# Reading a nanobody's interface with MutS

The target is the DNA mismatch repair protein MutS from Spirochaetota, possibly just one domain of it.

Target sequence: MRFSSSGRVRVDEPGVFRIEPGEELDLHHFSPRDAKNLVVDFIDDARAKGLARVRIVHGRGRSVLKSITLAALAAHPAVLSFHDDKANWGATIVHINIDK

Starting nanobody, numbered sequentially along the chain: QVQLQESGGGLVQAGGSLRLSCAASGSISSSNTMGWYRQAPGKEREFVAAIVRSGATAYADSVKGRFTISRDNAKNTVYLQMNSLKPEDTAVYYCAVTTYSPRSVLYWGQGTQVTVSS

The predicted pose of the binder on its target:
């Protein structure tokens, strides 16, 4: 059973990525002090599941969360690259090395 | 399959406290989050609190400082300590297992009624 808590983009558009359950981390409800560890744990879990591309939502009006997220991604050995989500400026798309 | 069973709901006077429990049967993935949602009559179901396996917690603004979520990973059980209850906290409270996104709920409990009288 699925429950949607808010209205978000549901239609694919140019530059919009469709993300499945488990392919997204949403940080905006968590304290910034937990953000680094959450990002690291999320990437590790995604790699273990073989997910080569994931999304992290950190919010547009929270430059602290974005800054912490980007720093954690830059330091993570399994992260190949990351860039802004063009459909959601409050999110970052991450490409993960899933080679064994 | 995971089944979730809530307990601890009831009637309480404003300013009082309740503690909700939610026991999960079956195995929950380490990447899954446990949490609480609530639905008042005539309103949409809303996020209340969540705790990831590593212990990080998240709260809705309306409950910060009054509610505390905690988790016993060995028992696959999550708790919601609700203090300083207000009539507007009256709702059916649902335990849930989600992904790292609160929009993606994998399992819902049956719900437990919390009624706060003035």
């Amino acid at each position: 059973m699925r429950f949607s808590s808010s209205g978000r983009v549901r239609v694919d558009e140019p530059g919009v990525f469709r993300i499945e359950p488990g392919e997204e981390l949403d940080l905006h409800h968590f304290s910034p002090r937990d953000a680094k560890n959450l990002v690291v744990d999320f990437i590790d879990d995604a790699r273990a599941k073989g997910l080569a591309r994931v999304r992290i939502v950190h919010g547009r009006g929270r430059s602290v969360l974005k800054s912490i997220t980007l720093a954690a991604l830059a330091a993570h050995p399994a992260v190949l690259s990351f860039h802004d989500d063009k459909a959601n400026w409050g999110a970052t798309i991450v490409h993960i090395n899933i080679d064994k | 399959q995971v089944q979730l069973q809530e307990s601890g709901g009831g009637l309480v006077q404003a300013g009082g406290s309740l503690r909700l429990s939610c026991a999960a049967s079956g195995s929950i993935s380490s990447s899954n989050t446990m949490g609480w949602y609530r639905q008042a009559p005539g309103k949409e179901r809303e996020f209340v609190a969540a705790i990831v396996r590593s212990g990080a917690t998240a709260y809705a603004d309306s409950v910060k400082g009054r509610f505390t979520i905690s988790r016993d990973n060995a028992k696959n059980t999550v708790y919601l300590q609700m203090n300083s209850l207000k009539p507007e906290d009256t709702a059916v409270y649902y335990c849930a297992v989600t992904t790292y996104s609160p929009r993606s709920v994998l399992y819902w409990g049956q719900g437990t009624q919390v009624t706060v009288s003035s």

All structures and binding outcomes here are computed predictions, and none is measured.

## CDR3 and its partners in the other loops

What does S54->N/Y100->W do to the starting nanobody? In its CDR2, S54 only grazes MutS D41. In CDR3, Y100 rests on MutS L25 and F42, hydrogen-bonds to D45 and pairs backbones with D26.

Prediction: the mutant is expected to be a stronger binder and becomes the working design. N54 hydrogen-bonds to MutS D41, while W100 keeps the tyrosine's contacts and adds packing against D41 and D45. A longer polar side chain and a broader ring both plausibly help.

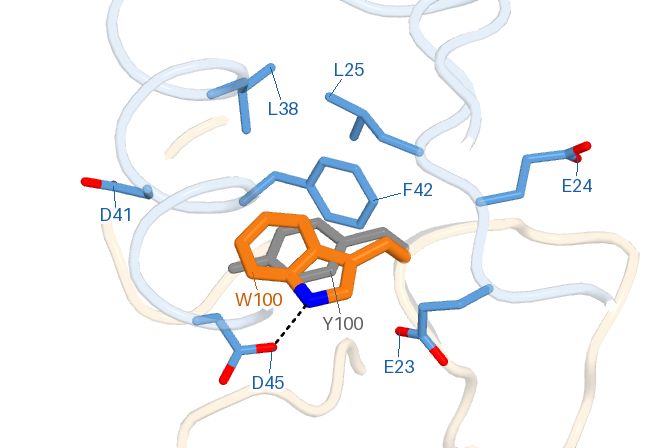
Y100->W beside MutS L25, D41, F42 and D45, with the old side chain gray, the new one orange and target residues blue. In every panel, a dashed line is a polar contact in that particular model; a bond that most other predictions lack is treated as absent in the text.

How does T57->M/W100->N/S101->H fare? T57 in CDR2 skims MutS H29, F30, S31 and D34. W100 has the contacts just described, and its CDR3 neighbor S101 packs against and hydrogen-bonds to MutS E24.

Prediction: a large loss, so the working design stands. The complex cannot be placed reliably. Asparagine lacks tryptophan's broad nonpolar face, which may matter, but the three effects are inseparable.

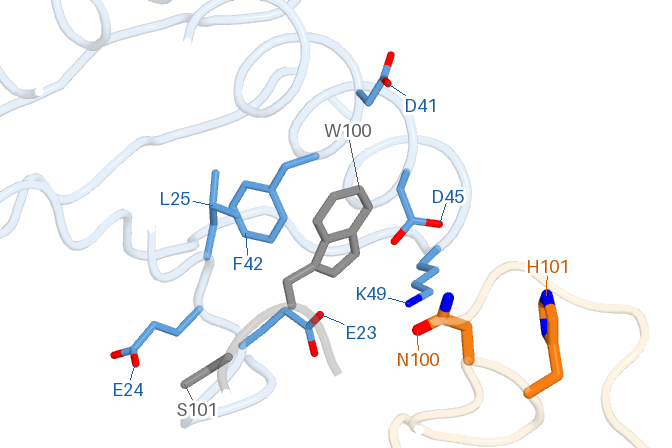
W100->N/S101->H overlaid on the earlier pose, near MutS E24, L25, F42 and D45.

What if position 100 stays aromatic, in A56->S/T57->Q/W100->F? A56 in CDR2 nestles against MutS F30, D34 and L38, T57 touches lightly, and W100 bonds to MutS D45.

Prediction: this is expected to hurt badly, and no dependable pose emerges. Phenylalanine cannot donate a hydrogen bond to D45, and serine brings polarity to a largely nonpolar patch. Either could contribute.

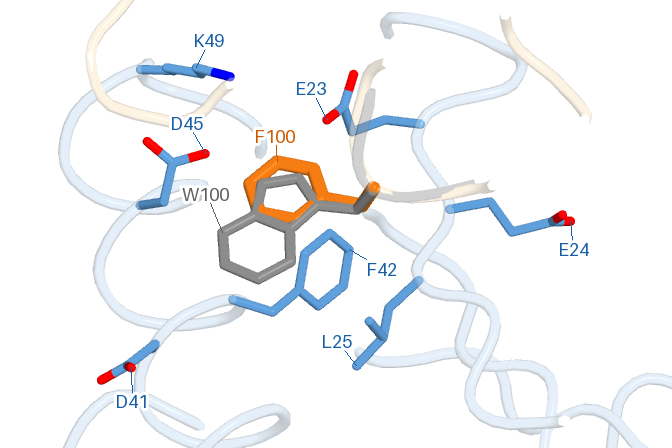
W100->F overlaid on the earlier pose, near MutS L25, F42 and D45.

Where does A58->F/W100->I lead? The small A58 of CDR2 lies against MutS H29 and F30, while W100 covers MutS L25 and F42.

Prediction: a much weaker binder is expected, with its position on the target uncertain. Phenylalanine may crowd position 58, and isoleucine, though hydrophobic, offers neither a flat ring nor a hydrogen-bond donor.

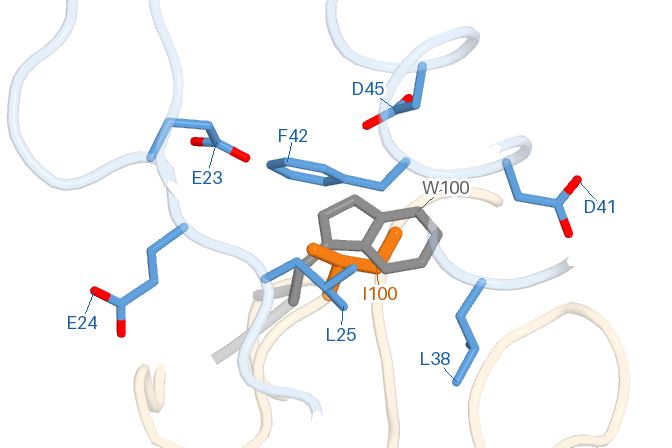
W100->I overlaid on the earlier pose, near MutS L25, L38, F42 and D45.

What about one substitution per loop, S31->Y/V52->F/S101->N? The nanobody's S31, in CDR1, hydrogen-bonds to MutS K49. V52 in CDR2 sits against MutS F30 and L38, and S101 bonds to MutS E24.

Prediction: a steep loss, without a settled pose. All three side chains grow, so crowding is possible, though no contacts are available to locate it.

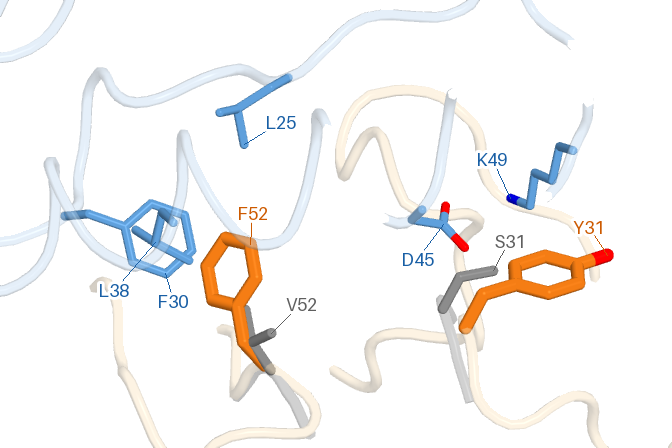
S31->Y/V52->F overlaid on the earlier pose, near MutS F30, L38, D45 and K49.

How does the interface take V52->A/T57->S/S101->D? V52 supplies nonpolar contact with MutS F30 and L38, T57 is peripheral, and S101 bonds to MutS E24.

Prediction: the mutant is expected to bind far more weakly and has no reliable placement. Aspartate would face the acidic MutS E24 and D26, inviting repulsion, while alanine would cover less of F30 and L38.

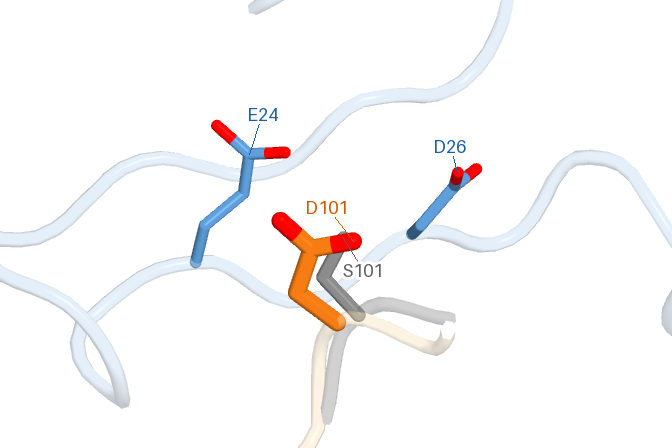
S101->D with MutS E24 and D26.

What follows from Y59->K/S101->A? Y59 in CDR2 has a backbone hydrogen bond with MutS H29, and S101 has its bond to MutS E24.

Prediction: a large loss. The nanobody shifts, leaving K59 only brushing MutS H29 and A101 only brushing E24 and D26. Removing the serine hydroxyl is a plausible cause, but both hydrogen bonds vanish together.

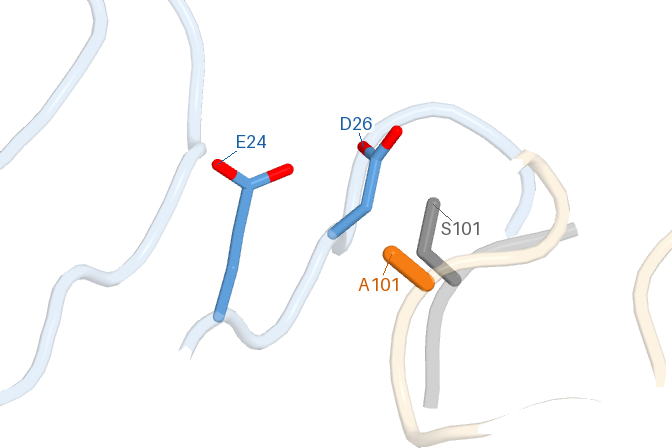
S101->A with MutS E24 and D26.

What is the effect of S31->R/W100->I/R103->Y? S31 bonds to MutS K49, W100 spans MutS L25 and the helix carrying F42, and R103 in CDR3 forms salt bridges with MutS E24 and D26.

Prediction: it is expected to hurt greatly, and the pose is unresolved. This is another loss involving isoleucine at 100, though arginine near the positive MutS K49 could also be unfavorable.

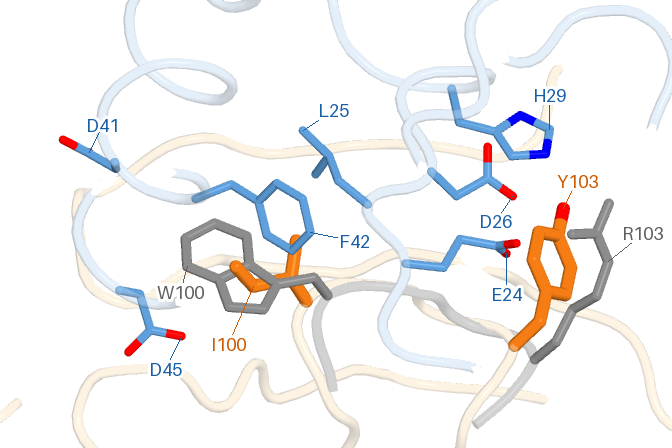
W100->I/R103->Y overlaid on the earlier pose, near MutS E24, D26, F42 and D45.

How does S31->A/S101->Y compare? The two nanobody serines hydrogen-bond to MutS K49 and E24, respectively.

Prediction: a weaker binder is expected, though the drop is less severe than the preceding ones. A31 makes no lasting contact. Y101 packs against MutS H29 and F30 and takes over the backbone pairing with D26 from W100, while R103 gains packing against MutS E24. The loop seems to accommodate the ring by rearranging, without recovering what the serines provide.

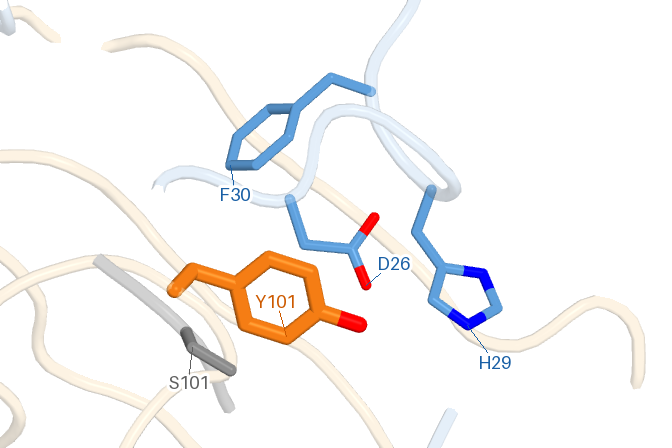
S101->Y near MutS D26, H29 and F30, with the old binder overlaid on the new pose.

And V52->A/S101->Y/P102->N? V52 contacts MutS F30 and L38, S101 bonds to MutS E24, and P102 in CDR3 leans on MutS D26.

Prediction: a heavy loss, with no trustworthy pose. Since Y101 still permits a pose in the previous mutant, reduced packing at 52 or the loss of proline's rigidity may add to the damage.

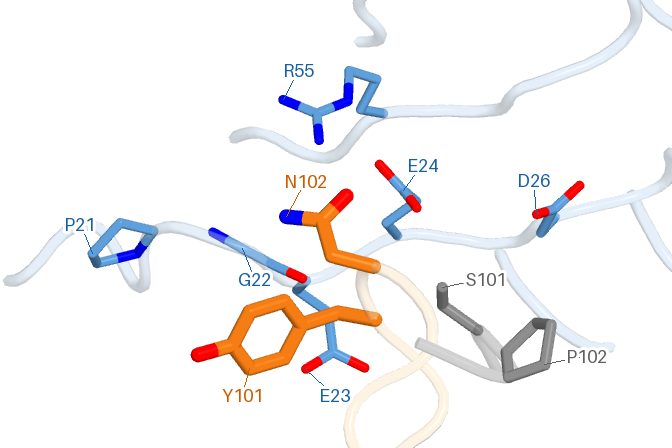
S101->Y/P102->N overlaid on the earlier pose, near MutS G22, E24 and D26.

## CDR2 and the acidic MutS strand

What comes of T57->S/Y59->R, both in CDR2? T57 skims the MutS surface from H29 to D34, and Y59 has its backbone bond with MutS H29.

Prediction: essentially no change, and the working design is kept. S57 lightly touches MutS F30 and D34, and R59 merely grazes H29. The Y59 bond thus looks dispensable, which points toward S101->A as the likelier problem in Y59->K/S101->A.

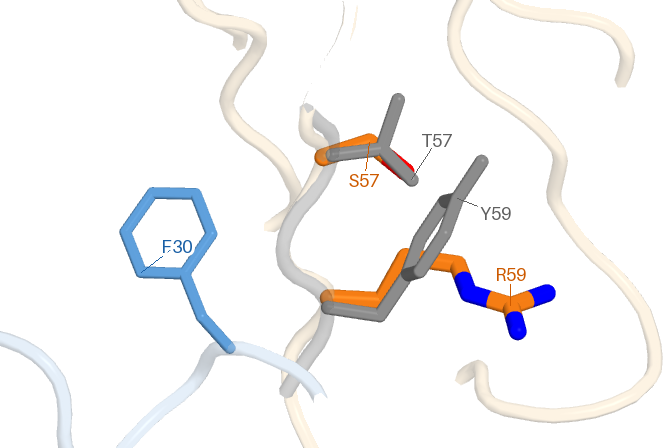
T57->S/Y59->R with MutS F30.

What does V52->M/R103->S/S104->D bring? V52 meets MutS F30 and L38, R103 is salt-bridged to MutS E24 and D26, and S104 in CDR3 has no regular contact in the working design.

Prediction: a gain, and this mutant becomes the working design. M52 still packs against MutS F30 and L38, S103 has no stable partner, and D104 brushes MutS P21. The salt bridges go, as do the Y59 bond and P102's packing against MutS D26. Flexible methionine may fit the nonpolar patch better, but the contacts do not explain the gain.

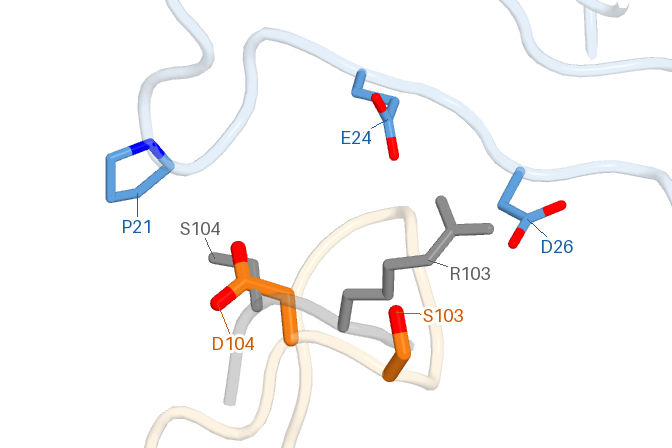
R103->S/S104->D with MutS P21, E24 and D26.

How does this design respond to S31->E/S101->A/P102->D? S31 bonds to MutS K49, S101 now bonds to both the backbone and side chain of MutS E24, and P102 lightly touches MutS D26 and F30.

Prediction: a far weaker binder is expected. E31 finds no consistent partner, and A101 only grazes MutS E24 and D26. D102 hydrogen-bonds to MutS H29 but sits near the like-charged D26. Lost serine bonds and repulsion probably outweigh the new bond.

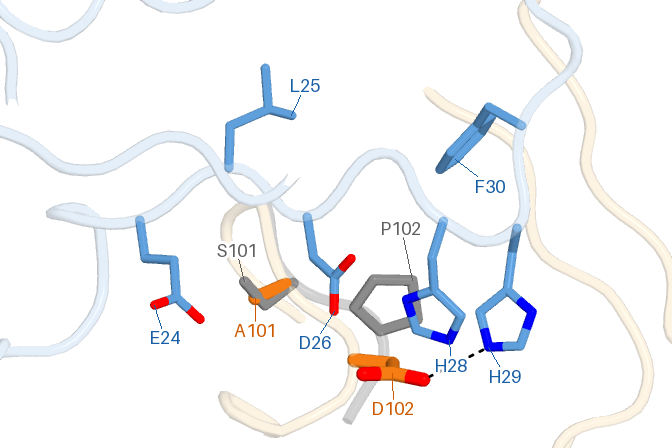
S101->A/P102->D with MutS E24, D26, H29 and F30.

What happens with the conservative N54->S/W100->Y/S101->T? N54 bonds to MutS D41, W100 packs along that same helix and bonds to D45, and S101 bonds to MutS E24.

Prediction: a large loss. S54 gives up the D41 bond, and Y100 loses both the D41 packing and the D45 bond. T101 preserves the E24 bonds and adds contact with MutS D26. The weakened hold on the helix is the likelier cause, mirroring the first mutant, though threonine's extra methyl cannot be cleared.

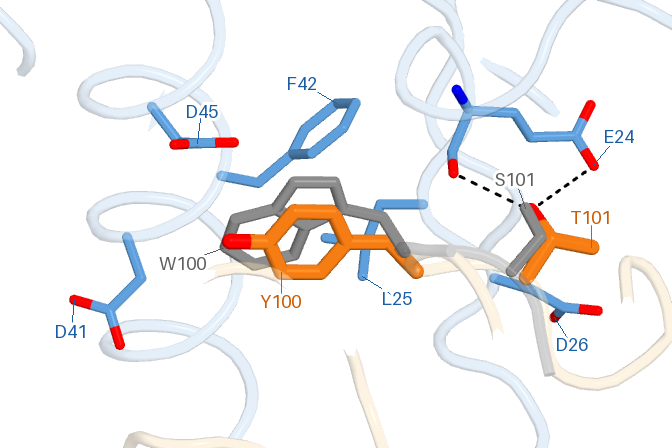
W100->Y/S101->T near MutS E24, D26, D41 and D45, with the old binder overlaid on the new pose.

What if N54 is retained, in W100->Y/S101->H? W100 bridges MutS L25 and the helix, and S101 holds MutS E24.

Prediction: this is expected to hurt severely, leaving no credible pose. Tyrosine at 100 supports a pose in other designs, so histidine may be a poor substitute for serine's compact hydroxyl.

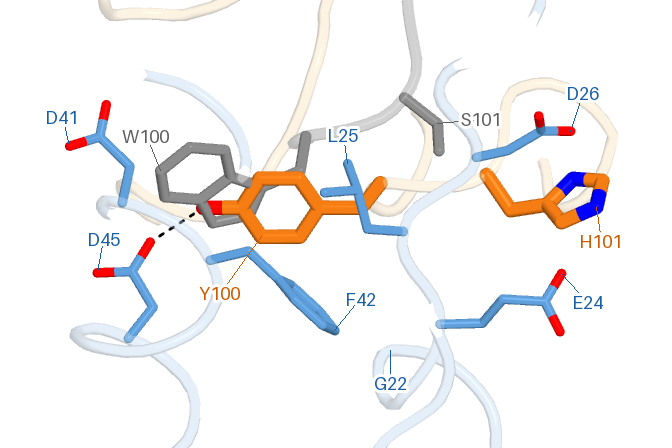
W100->Y/S101->H with MutS E24, D26, F42 and D45.

## Around MutS H29 and F30

Where does T33->G/R53->Y/A58->G leave the design? Neither T33 in CDR1 nor R53 in CDR2 contacts the target steadily, while A58 lies against MutS H29 and F30.

Prediction: the mutant is expected to be a stronger binder and takes over as the working design. G33 and Y53 make no steady contact either, and G58 only skims MutS H29 and F30. Elsewhere, the nanobody's S31 gains a hydrogen bond to MutS D45, and S101 gains one to the MutS D26 backbone. The benefit may be indirect, with the loops settling differently, and no single substitution can be credited.

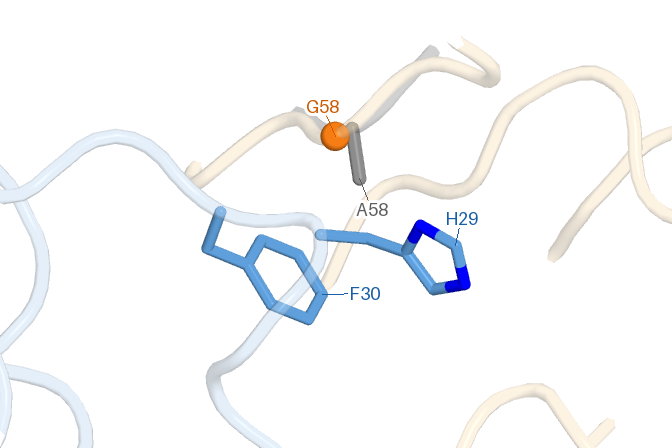
A58->G with MutS H29 and F30.

What does G58->L/S101->D do from here? G58 sits lightly by MutS H29 and F30. S101 bonds to the backbones of MutS E24 and D26 and to the E24 side chain.

Prediction: a major loss, and the complex has no well-defined arrangement. Leucine may be too bulky at 58, and aspartate again puts negative charge beside an acidic strand.

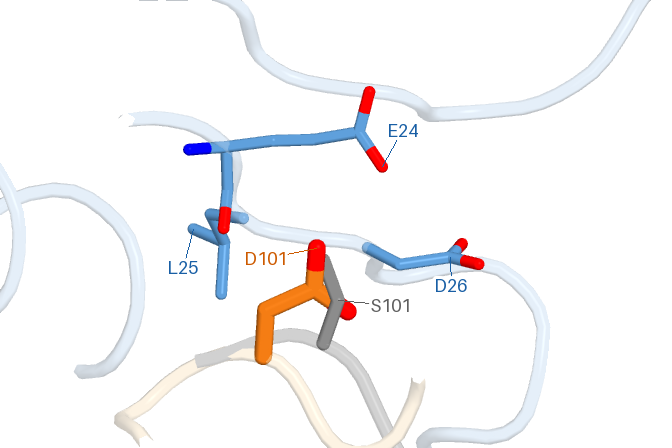
S101->D overlaid on the earlier pose, near MutS E24, L25 and D26.

How about S31->N/N54->Y/S101->F? S31 bonds to MutS D45, N54 to MutS D41, and S101 to MutS E24 and D26.

Prediction: a much weaker binder is expected. N31 keeps the D45 bond and adds packing, but Y54 merely packs against MutS D41, and F101 against E24 and D26. Aromatic contact appears to be a poor trade for hydrogen bonds at these acidic sites.

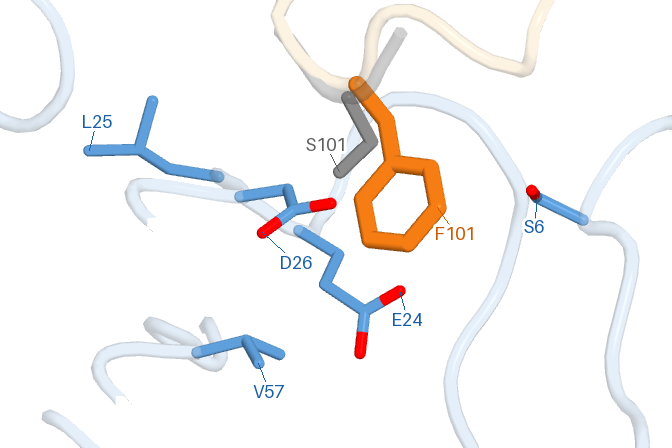
S101->F with MutS E24, L25 and D26.

What results from G58->Q/Y59->L/P102->G? G58 grazes MutS H29 and F30, Y59 grazes H29, and P102 now rests on F30.

Prediction: a large loss with no secure pose, so the working design stays. Glutamine may crowd position 58, while glycine at 102 removes a packing surface and could loosen CDR3.

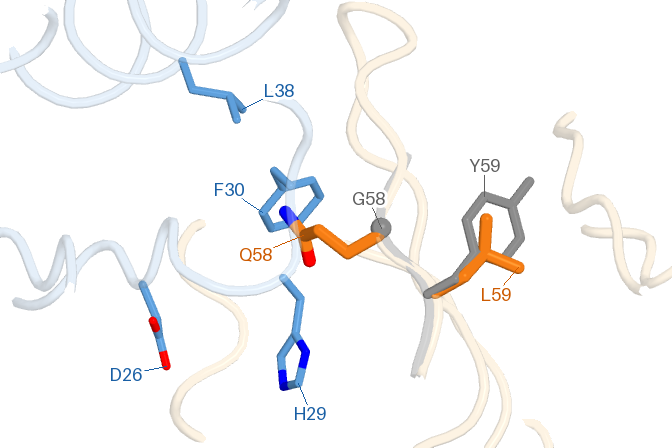
G58->Q/Y59->L overlaid on the earlier pose, near MutS H29 and F30.

## What the predictions favor against MutS

The best design overall carries T33->G/V52->M/R53->Y/S54->N/A58->G/Y100->W/R103->S/S104->D. It is expected to be a much stronger binder than the starting nanobody, and its interface is modelled with confidence.

Final sequence: QVQLQESGGGLVQAGGSLRLSCAASGSISSSNGMGWYRQAPGKEREFVAAIMYNGATGYADSVKGRFTISRDNAKNTVYLQMNSLKPEDTAVYYCAVTTWSPSDVLYWGQGTQVTVSS

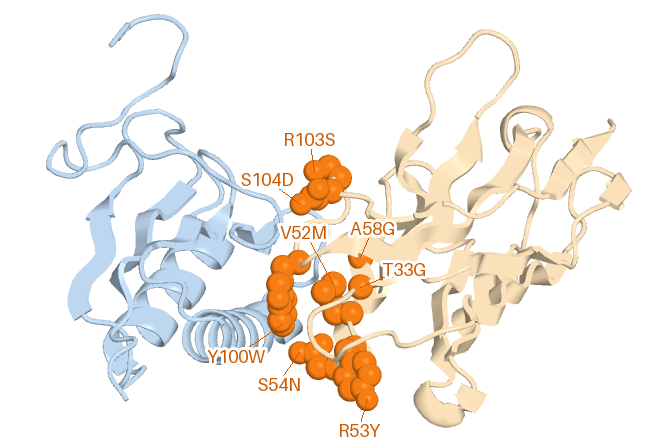
The final complex, with MutS pale blue, the nanobody pale orange and side chains that differ from the start as orange spheres.

Because substitutions always come in groups, these preferences are inferences. The predictions center on two CDR3 residues. At 100 they favor tryptophan, which covers MutS L25 and F42, bonds to D45 and pairs backbones with D26. At 101 they favor serine, a small hydrogen-bonding partner for MutS E24 and D26. Every mutant replacing W100 or S101 is a predicted loss.

Along the MutS helix, the favored partners are neutral hydrogen-bond donors: the nanobody's N54 for D41 and its S31 for D45. Around MutS F30 and L38, the predictions favor nonpolar packing from the nanobody's A50, M52, A56 and P102, with glycine or alanine at 58. Positions 57 and 59 tolerate some change, and the R103 salt bridges appear unnecessary.

The predictions argue against bulk at 58, acidic side chains at 101 or 102 beside MutS E24 and D26, and aromatic rings in place of the hydrogen-bonding side chains at 54 and 101.